# Antibody variants against an aldolase from Alphaproteobacteria

A phenylalanine on one of the target's helices lay where the antibody's heavy and light chains met, and both touched it. The target was 2,4-dihydroxyhept-2-ene-1,7-dioic acid aldolase from Alphaproteobacteria, or possibly one domain of it, and the binder was an antibody Fv. All structures and outcomes here were computed, with no affinity measurements behind them.

Target sequence: MQEATTHFATDDGQKYLTQLCKHFAHKIDVEQTGDRAELRFSCGTGYLQATPDGLSIRARSPGEADLDDTKSVIESHLLRFAFREEPGSLHWQAAG

Starting design: VH: EVQLVQSGAEVKKPGESLKISCKGSGYTFTDHWIGWVRQMPGKGLEWMGIINPSNSDTRYSPSFQGQVTISADKSITTAYLQWSSLKASDTAMYYCARAIYPYVFAYWGQGTLVTVSS VL: DIVMTQTPLSSPVTLGQPASISCRSSQSVEGEYDDVFLSWLQQRPGQPPRLLIYDASNRFSGVPDRFSGSGAGTDFTLKISRVEAEDVGVYYCMQELQFPLTFGGGTKVEIK

In silico complex, binder last:
Amino acid sequence: MQEATTHFATDDGQKYLTQLCKHFAHKIDVEQTGDRAELRFSCGTGYLQATPDGLSIRARSPGEADLDDTKSVIESHLLRFAFREEPGSLHWQAAG
Amino acid sequence: EVQLVQSGAEVKKPGESLKISCKGSGYTFTDHWIGWVRQMPGKGLEWMGIINPSNSDTRYSPSFQGQVTISADKSITTAYLQWSSLKASDTAMYYCARAIYPYVFAYWGQGTLVTVSS
Amino acid sequence: DIVMTQTPLSSPVTLGQPASISCRSSQSVEGEYDDVFLSWLQQRPGQPPRLLIYDASNRFSGVPDRFSGSGAGTDFTLKISRVEAEDVGVYYCMQELQFPLTFGGGTKVEIK
Repeated sequence: MQEATTHFATDDGQKYLTQLCKHFAHKIDVEQTGDRAELRFSCGTGYLQATPDGLSIRARSPGEADLDDTKSVIESHLLRFAFREEPGSLHWQAAG
Repeated sequence: EVQLVQSGAEVKKPGESLKISCKGSGYTFTDHWIGWVRQMPGKGLEWMGIINPSNSDTRYSPSFQGQVTISADKSITTAYLQWSSLKASDTAMYYCARAIYPYVFAYWGQGTLVTVSS
Repeated sequence: DIVMTQTPLSSPVTLGQPASISCRSSQSVEGEYDDVFLSWLQQRPGQPPRLLIYDASNRFSGVPDRFSGSGAGTDFTLKISRVEAEDVGVYYCMQELQFPLTFGGGTKVEIK
């Protein structure tokens, strides 16, 4: 399994977490508990946590290509919901 | 405020080289892709390519691959479009544009008119 | 390449009347999870392009509410509910789903 992590700095972390969960709820297996969520895509799983300073994300997948897909789907949707903040790309770091 | 300021108009002859610039200000330059768009006189918009200034990841339209070079110098927050040998068919207006994620061109430069004639 | 086809090529409109511009793509511009990679741009005479609509239906900051976008899959529409003099120009759709990024051919809106 391969992993990557990133953090999106925002005052609206919980709002975006809820928006992501709602958007994906009809498409994939979504588990949300308060300020945490798991988004289970065919290519991998996103583990999200809202904090006072933003939204922390850990992507986990069987291989590098699937990890890239998992990162891309989470990032693209998060940053589209946050479009009014005019966000740039996320900085992903390999975690293991 | 976000601004993209392009270098001035150019009049060139076929075979000459040219490098035009697009200076970004009012935002973190390395956080956003910069695209280049051609508009030939009286014609529509054509995407030429795009660069991520943070790592120099550069993607070209197949129509422009090998015809131009896109680059960026993050120390002076400037993107470049460059020809090694201009053709008369390169006569056009050239725009740079800054993306909001992922490739939505929300901010545009004023344009650089390039005229290539014998 | 995703080909973007706009109709009409020219749309002369009486001031205060609506205008409707169509954009069709050769393949879907929707991502796997219902995200839509379609923007509308306006280019007034002698000016650079300006973003109007992103994600098919979302107005960009500062864009008047007389502009609205709709559509899905391969078929998209930009509407101007009441055309004003400053709306004269050429309108372009653009897909951002895949490289190469591609524009429609443009639709000229003018006052008749």

Numbering runs sequentially along each chain. Antibody residues are marked heavy-chain or light-chain, and unmarked residues belong to the target.

## The helix around Phe83 and the adjoining loop

The first design combined heavy-chain valine 104 to tyrosine, light-chain aspartate 35 to arginine and light-chain phenylalanine 60 to aspartate. The valine and phenylalanine had rested against Phe83, while the aspartate had hydrogen-bonded to His77 and touched Arg80. Together the mutations were predicted to impair binding severely, and the start remained the working design. The complex could not be placed reliably. Disturbed packing around Phe83 or repulsion from Arg80 was plausible, but no single mutation could be blamed.

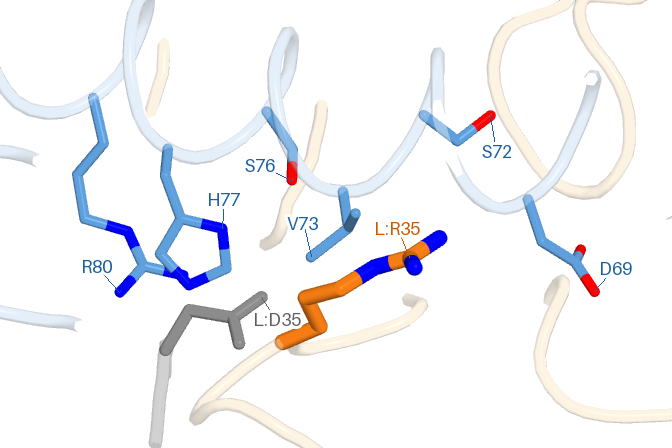
Light-chain aspartate 35 to arginine near Ser76, His77 and Arg80, with the old side chain gray, the new one orange and target residues blue. Only one of the repeated predictions is pictured each time, with dashes for its possible hydrogen bonds; the discussion ignores those that don't recur across predictions.

Light-chain phenylalanine 37 to tyrosine altered a CDR-L1 ring that lay against Arg80. It was predicted to be beneficial and entered the working design. The tyrosine kept that contact, and light-chain Tyr33 now reached Ile28. The added hydroxyl may have suited the arginine's polar surroundings, although no new hydrogen bond appeared.

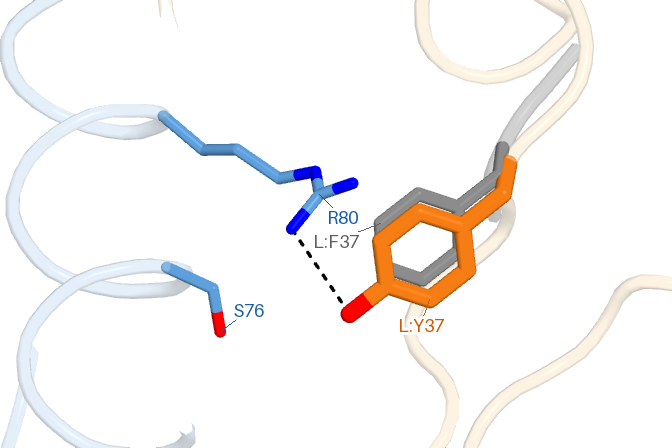
Light-chain phenylalanine 37 to tyrosine, with Ser76 and Arg80.

Heavy-chain tyrosine 107 to leucine replaced a CDR-H3 residue that had touched and hydrogen-bonded to Glu86. The mutation was predicted to be neutral and was not kept. Leucine made no lasting target contact, but heavy-chain Arg98 formed a salt bridge with Glu86 and light-chain Leu51 met Phe83, perhaps offsetting the loss.

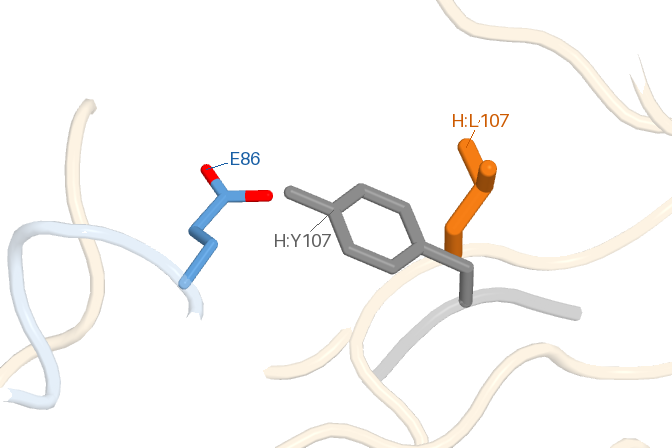
Heavy-chain tyrosine 107 to leucine, beside Glu86.

## CDR-L1 against Lys27, His77 and Arg80

Light-chain valine 36 to tryptophan enlarged a residue that had only grazed Arg80. By the model, this design was far less likely to bind, and it was dropped. Tryptophan also scarcely reached the target. Light-chain Tyr33 left Ile28, and light-chain Asp35 lost its packing on His77 while gaining a salt bridge with Arg80. The bulky ring may have distorted the loop, as these shifts alone hardly explained so large an effect.

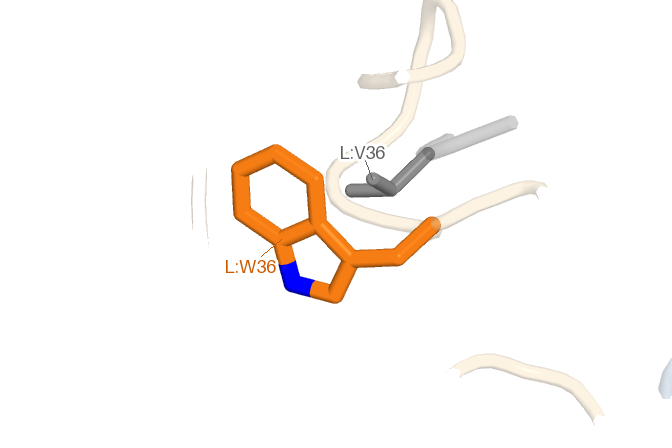
Light-chain valine 36 to tryptophan, with no target residue near enough to draw.

Light-chain aspartate 34 to tryptophan changed a residue that had lain against Lys27 in a salt bridge. It was predicted to weaken binding greatly, so the aspartate stayed. Tryptophan still touched Lys27 but could not pair with its charge, which was probably the main cost. Elsewhere, heavy-chain His32 lost Gly88 and heavy-chain Arg98 paired with Glu86.

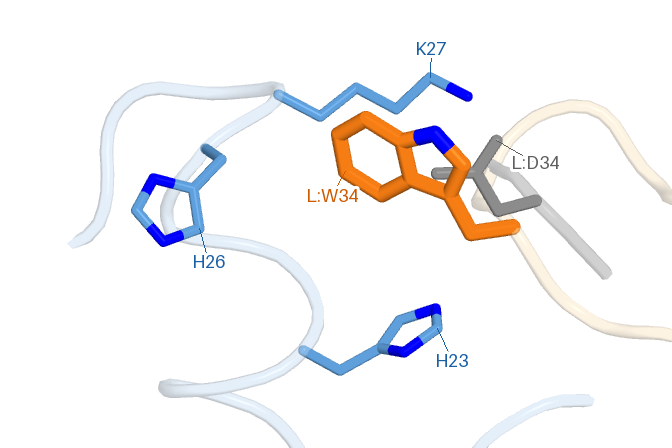
Light-chain aspartate 34 to tryptophan, with His23, His26 and Lys27.

Next came light-chain aspartate 35 to threonine, at a position then packed against His77. Predicted binding was essentially unchanged, and the working design stood. Threonine leaned on Arg80 instead, the backbone of light-chain Tyr33 hydrogen-bonded to His77, and heavy-chain Tyr101 touched Gly88 and Ser89. These adjustments apparently accommodated another small polar residue.

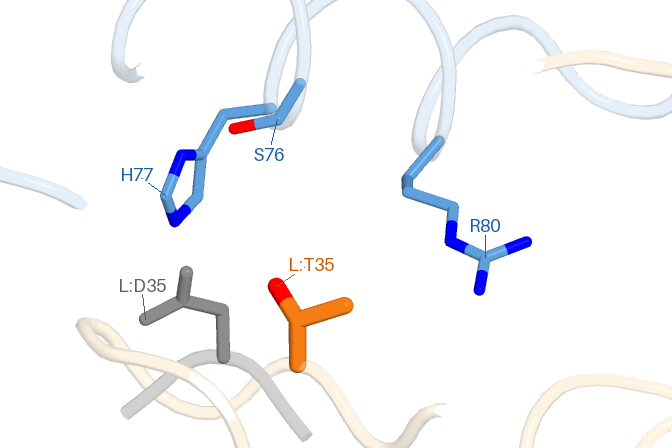
Light-chain aspartate 35 to threonine, with Ser76, His77 and Arg80.

## The heavy-chain loops along Glu75 to His91

Heavy-chain isoleucine 100 to glutamine made a CDR-H3 residue touching Glu86 polar. The predicted effect was neutral, and the mutation was not carried forward. Glutamine contacted Phe83 and Glu86 and hydrogen-bonded to the Phe83 backbone. That bond may only have repaid the cost of stripping water from the amide.

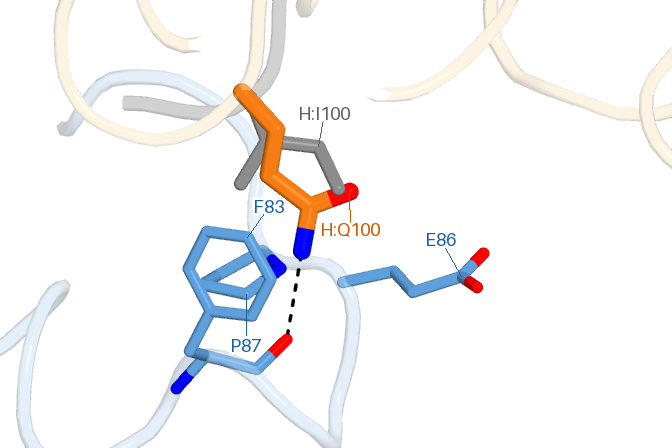
Heavy-chain isoleucine 100 to glutamine, with Phe83, Glu86 and Pro87.

Three heavy-chain mutations came together: serine 54 to arginine, tyrosine 101 to histidine and alanine 106 to leucine. The serine had brushed His91, the tyrosine had covered Glu75, Ser76 and Leu79, and the alanine had lacked a stable target partner. The combination was predicted to strengthen binding and became the working design. The arginine lay against His91 and hydrogen-bonded to it and to the Leu90 backbone. The histidine retained Ser76 and Leu79, and the leucine reached Glu86. Heavy-chain Asp31 also added contacts with Gly88 and Ser89, and light-chain Leu51 met Phe83. A fuller grip on the target loop likely helped, though no mutation was tested alone.

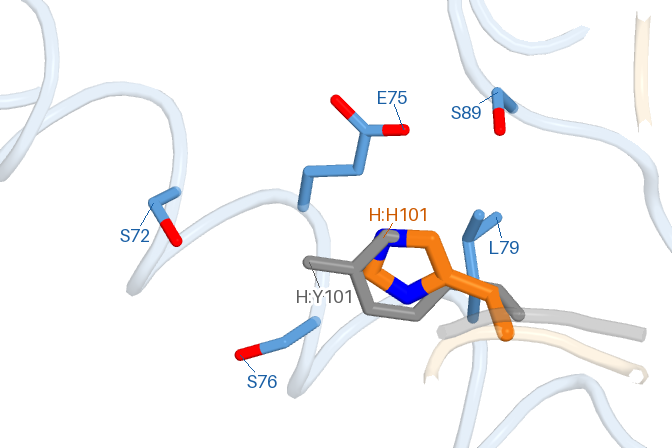
Heavy-chain tyrosine 101 to histidine, with Glu75, Ser76 and Leu79.

Heavy-chain proline 102 to valine affected a residue with no consistent target contact. It was predicted to be deleterious and was discarded. Valine found no partner either, while heavy-chain Ile100 and heavy-chain Leu106 lost Glu86, and heavy-chain His101 lost Leu79. Proline's rigid ring had probably held CDR-H3 in shape.

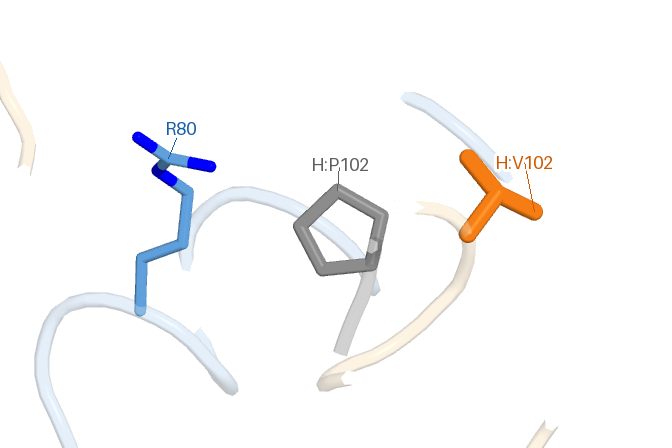
Heavy-chain proline 102 to valine, near Arg80.

## Both flanks of the site

Light-chain aspartate 35 to leucine replaced a side chain that was now hydrogen-bonded to His77 as well as touching it. The model rated this design less likely to bind, and it was set aside. Leucine touched Ser76, His77 and Arg80, but its side chain could not hydrogen-bond. New bonds joined the light-chain Tyr33 backbone to His77 and heavy-chain His101 to Glu75, while heavy-chain Asp31 and heavy-chain Arg54 lost contacts along Gly88 to Leu90. Leucine seemed to suit this polar spot less well than threonine had.

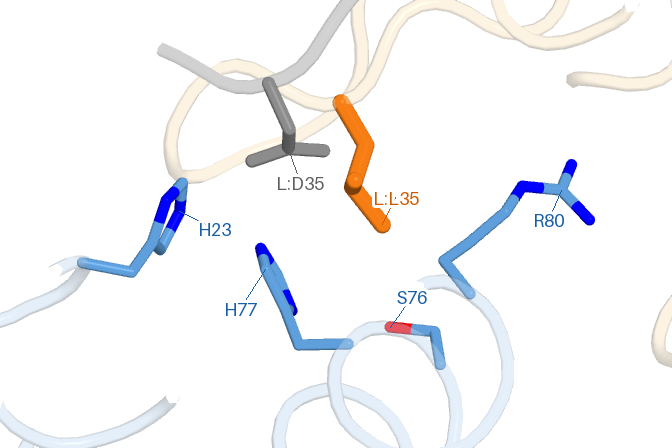
Light-chain aspartate 35 to leucine, with His23, Ser76, His77 and Arg80.

Another design joined heavy-chain aspartate 31 to serine, heavy-chain valine 104 to tyrosine and light-chain aspartate 34 to arginine. The heavy-chain aspartate had touched Gly88 and hydrogen-bonded to Ser89 and His91, the valine had contacted Phe83, and the light-chain aspartate had paired with Lys27. The set was predicted to be strongly deleterious and was rejected. No dependable binding geometry emerged. Arginine may have repelled Lys27, or tyrosine crowded Phe83, but the effects could not be separated.

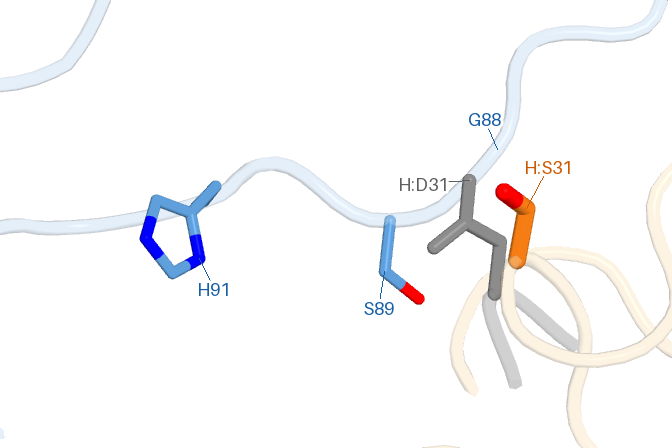
Heavy-chain aspartate 31 to serine, with Gly88, Ser89 and His91.

## The stretch from Phe83 to Gly88

Heavy-chain histidine 32 to phenylalanine exchanged a CDR-H1 ring resting on Gly88. It was predicted to make little difference, and histidine was retained. Phenylalanine touched Pro87 as well as Gly88, suggesting that either flat ring could cover this stretch.

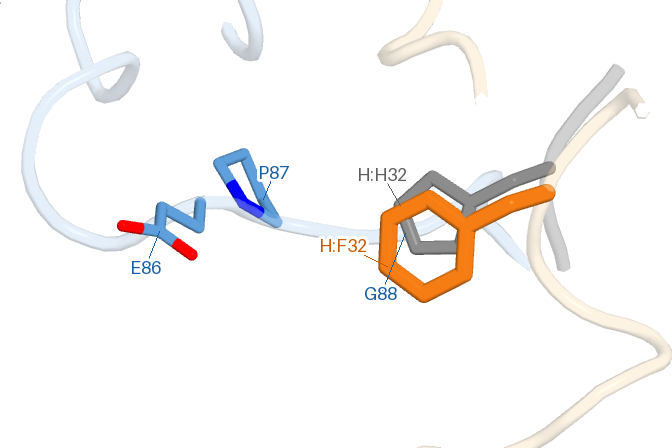
Heavy-chain histidine 32 to phenylalanine, with Glu86, Pro87 and Gly88.

Heavy-chain isoleucine 100 to glutamine was tried again, with the isoleucine now touching both Phe83 and Glu86. Here it was predicted to improve binding, and it joined the working design. Glutamine kept the same partners, so contacts did not explain the gain. The intervening mutations at heavy-chain positions 101 and 106 may have changed its surroundings.

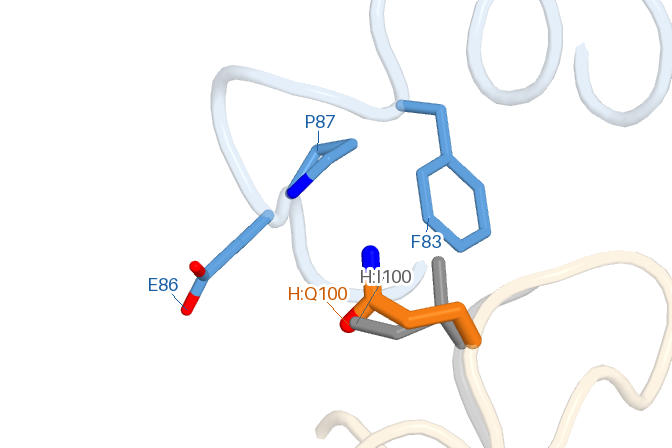
Heavy-chain isoleucine 100 to glutamine, beside Phe83, Glu86 and Pro87.

## The Phe24 and Phe41 patch and its neighbors

Heavy-chain proline 102 to glutamate was combined with light-chain tyrosine 33 to methionine and light-chain aspartate 35 to serine. The proline by now touched Arg80. The tyrosine had nestled among Phe24, Lys27, Phe41, Val73 and His77, with a backbone hydrogen bond to His23. The aspartate had hydrogen-bonded to His23 and His77 and touched Arg80. Binding was predicted to weaken sharply, and the working design was unchanged. Methionine reached only His23 and His77, glutamate and serine hardly met the target, and heavy-chain Leu106 replaced light-chain Leu51 against Phe83. Lost aromatic packing, lost hydrogen bonds and a looser CDR-H3 could each have contributed.

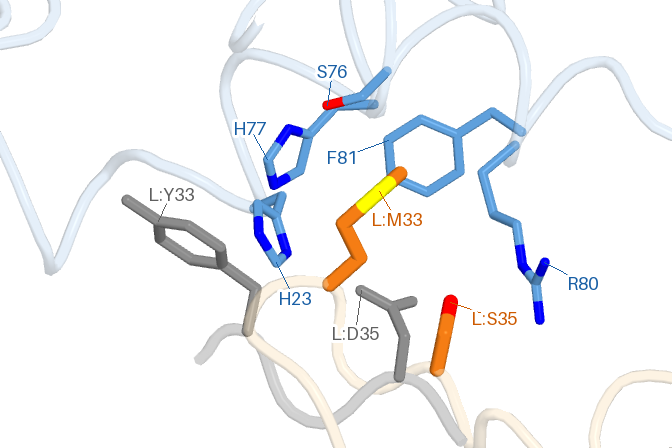
Light-chain tyrosine 33 to methionine and aspartate 35 to serine near His23, His77 and Arg80, with the old binder overlaid on the new pose.

Light-chain tyrosine 33 to phenylalanine removed only the hydroxyl from the ring lying in that same patch. This was predicted to be neutral and was not adopted. Phenylalanine kept the backbone bond to His23 and all the packing except that on His77, implying that the ring mattered more than its hydroxyl.

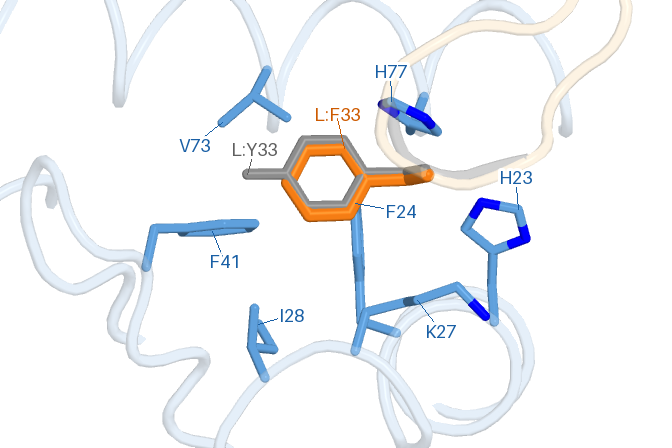
Light-chain tyrosine 33 to phenylalanine, with Phe24, Lys27, Phe41, Val73 and His77.

## The whole interface

The best design carried light-chain Tyr37 and, on the heavy chain, Arg54, Gln100, His101 and Leu106. By the model it was far more likely to bind than the start, and its interface was predicted with confidence.

Final design: VH: EVQLVQSGAEVKKPGESLKISCKGSGYTFTDHWIGWVRQMPGKGLEWMGIINPRNSDTRYSPSFQGQVTISADKSITTAYLQWSSLKASDTAMYYCARAQHPYVFLYWGQGTLVTVSS VL: DIVMTQTPLSSPVTLGQPASISCRSSQSVEGEYDDVYLSWLQQRPGQPPRLLIYDASNRFSGVPDRFSGSGAGTDFTLKISRVEAEDVGVYYCMQELQFPLTFGGGTKVEIK

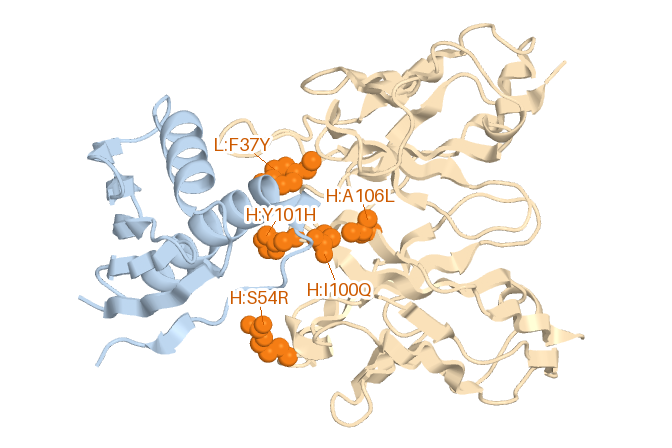
The final complex, with the target pale blue, the binder pale orange and side chains that differ from the start as orange spheres.

The predictions favored a largely hydrophobic collar around Phe83, formed by heavy-chain Val104 and the light-chain residues Leu51, Tyr54 and Phe60. On the light chain they also favored an aromatic ring at 33 against Phe24 and Phe41, aspartate at 34 for Lys27, and aspartate or threonine at 35. Light-chain Tyr37 was preferred beside Arg80, whose charge was met by light-chain Asp55.

On the heavy chain they favored proline at 102 and the combination of arginine at 54, histidine at 101 and leucine at 106, with glutamine at 100 helping in that setting. Heavy-chain Asp31 supplied hydrogen bonds to Ser89 and His91, while heavy-chain positions 32 and 107 each tolerated a substitution. The predictions argued against tryptophan at light-chain 34 or 36, leucine at light-chain 35, and loss of the CDR-H3 proline. Arginine facing Lys27 or Arg80 and tyrosine at heavy-chain 104 also looked unfavorable, though these were seen only in combinations.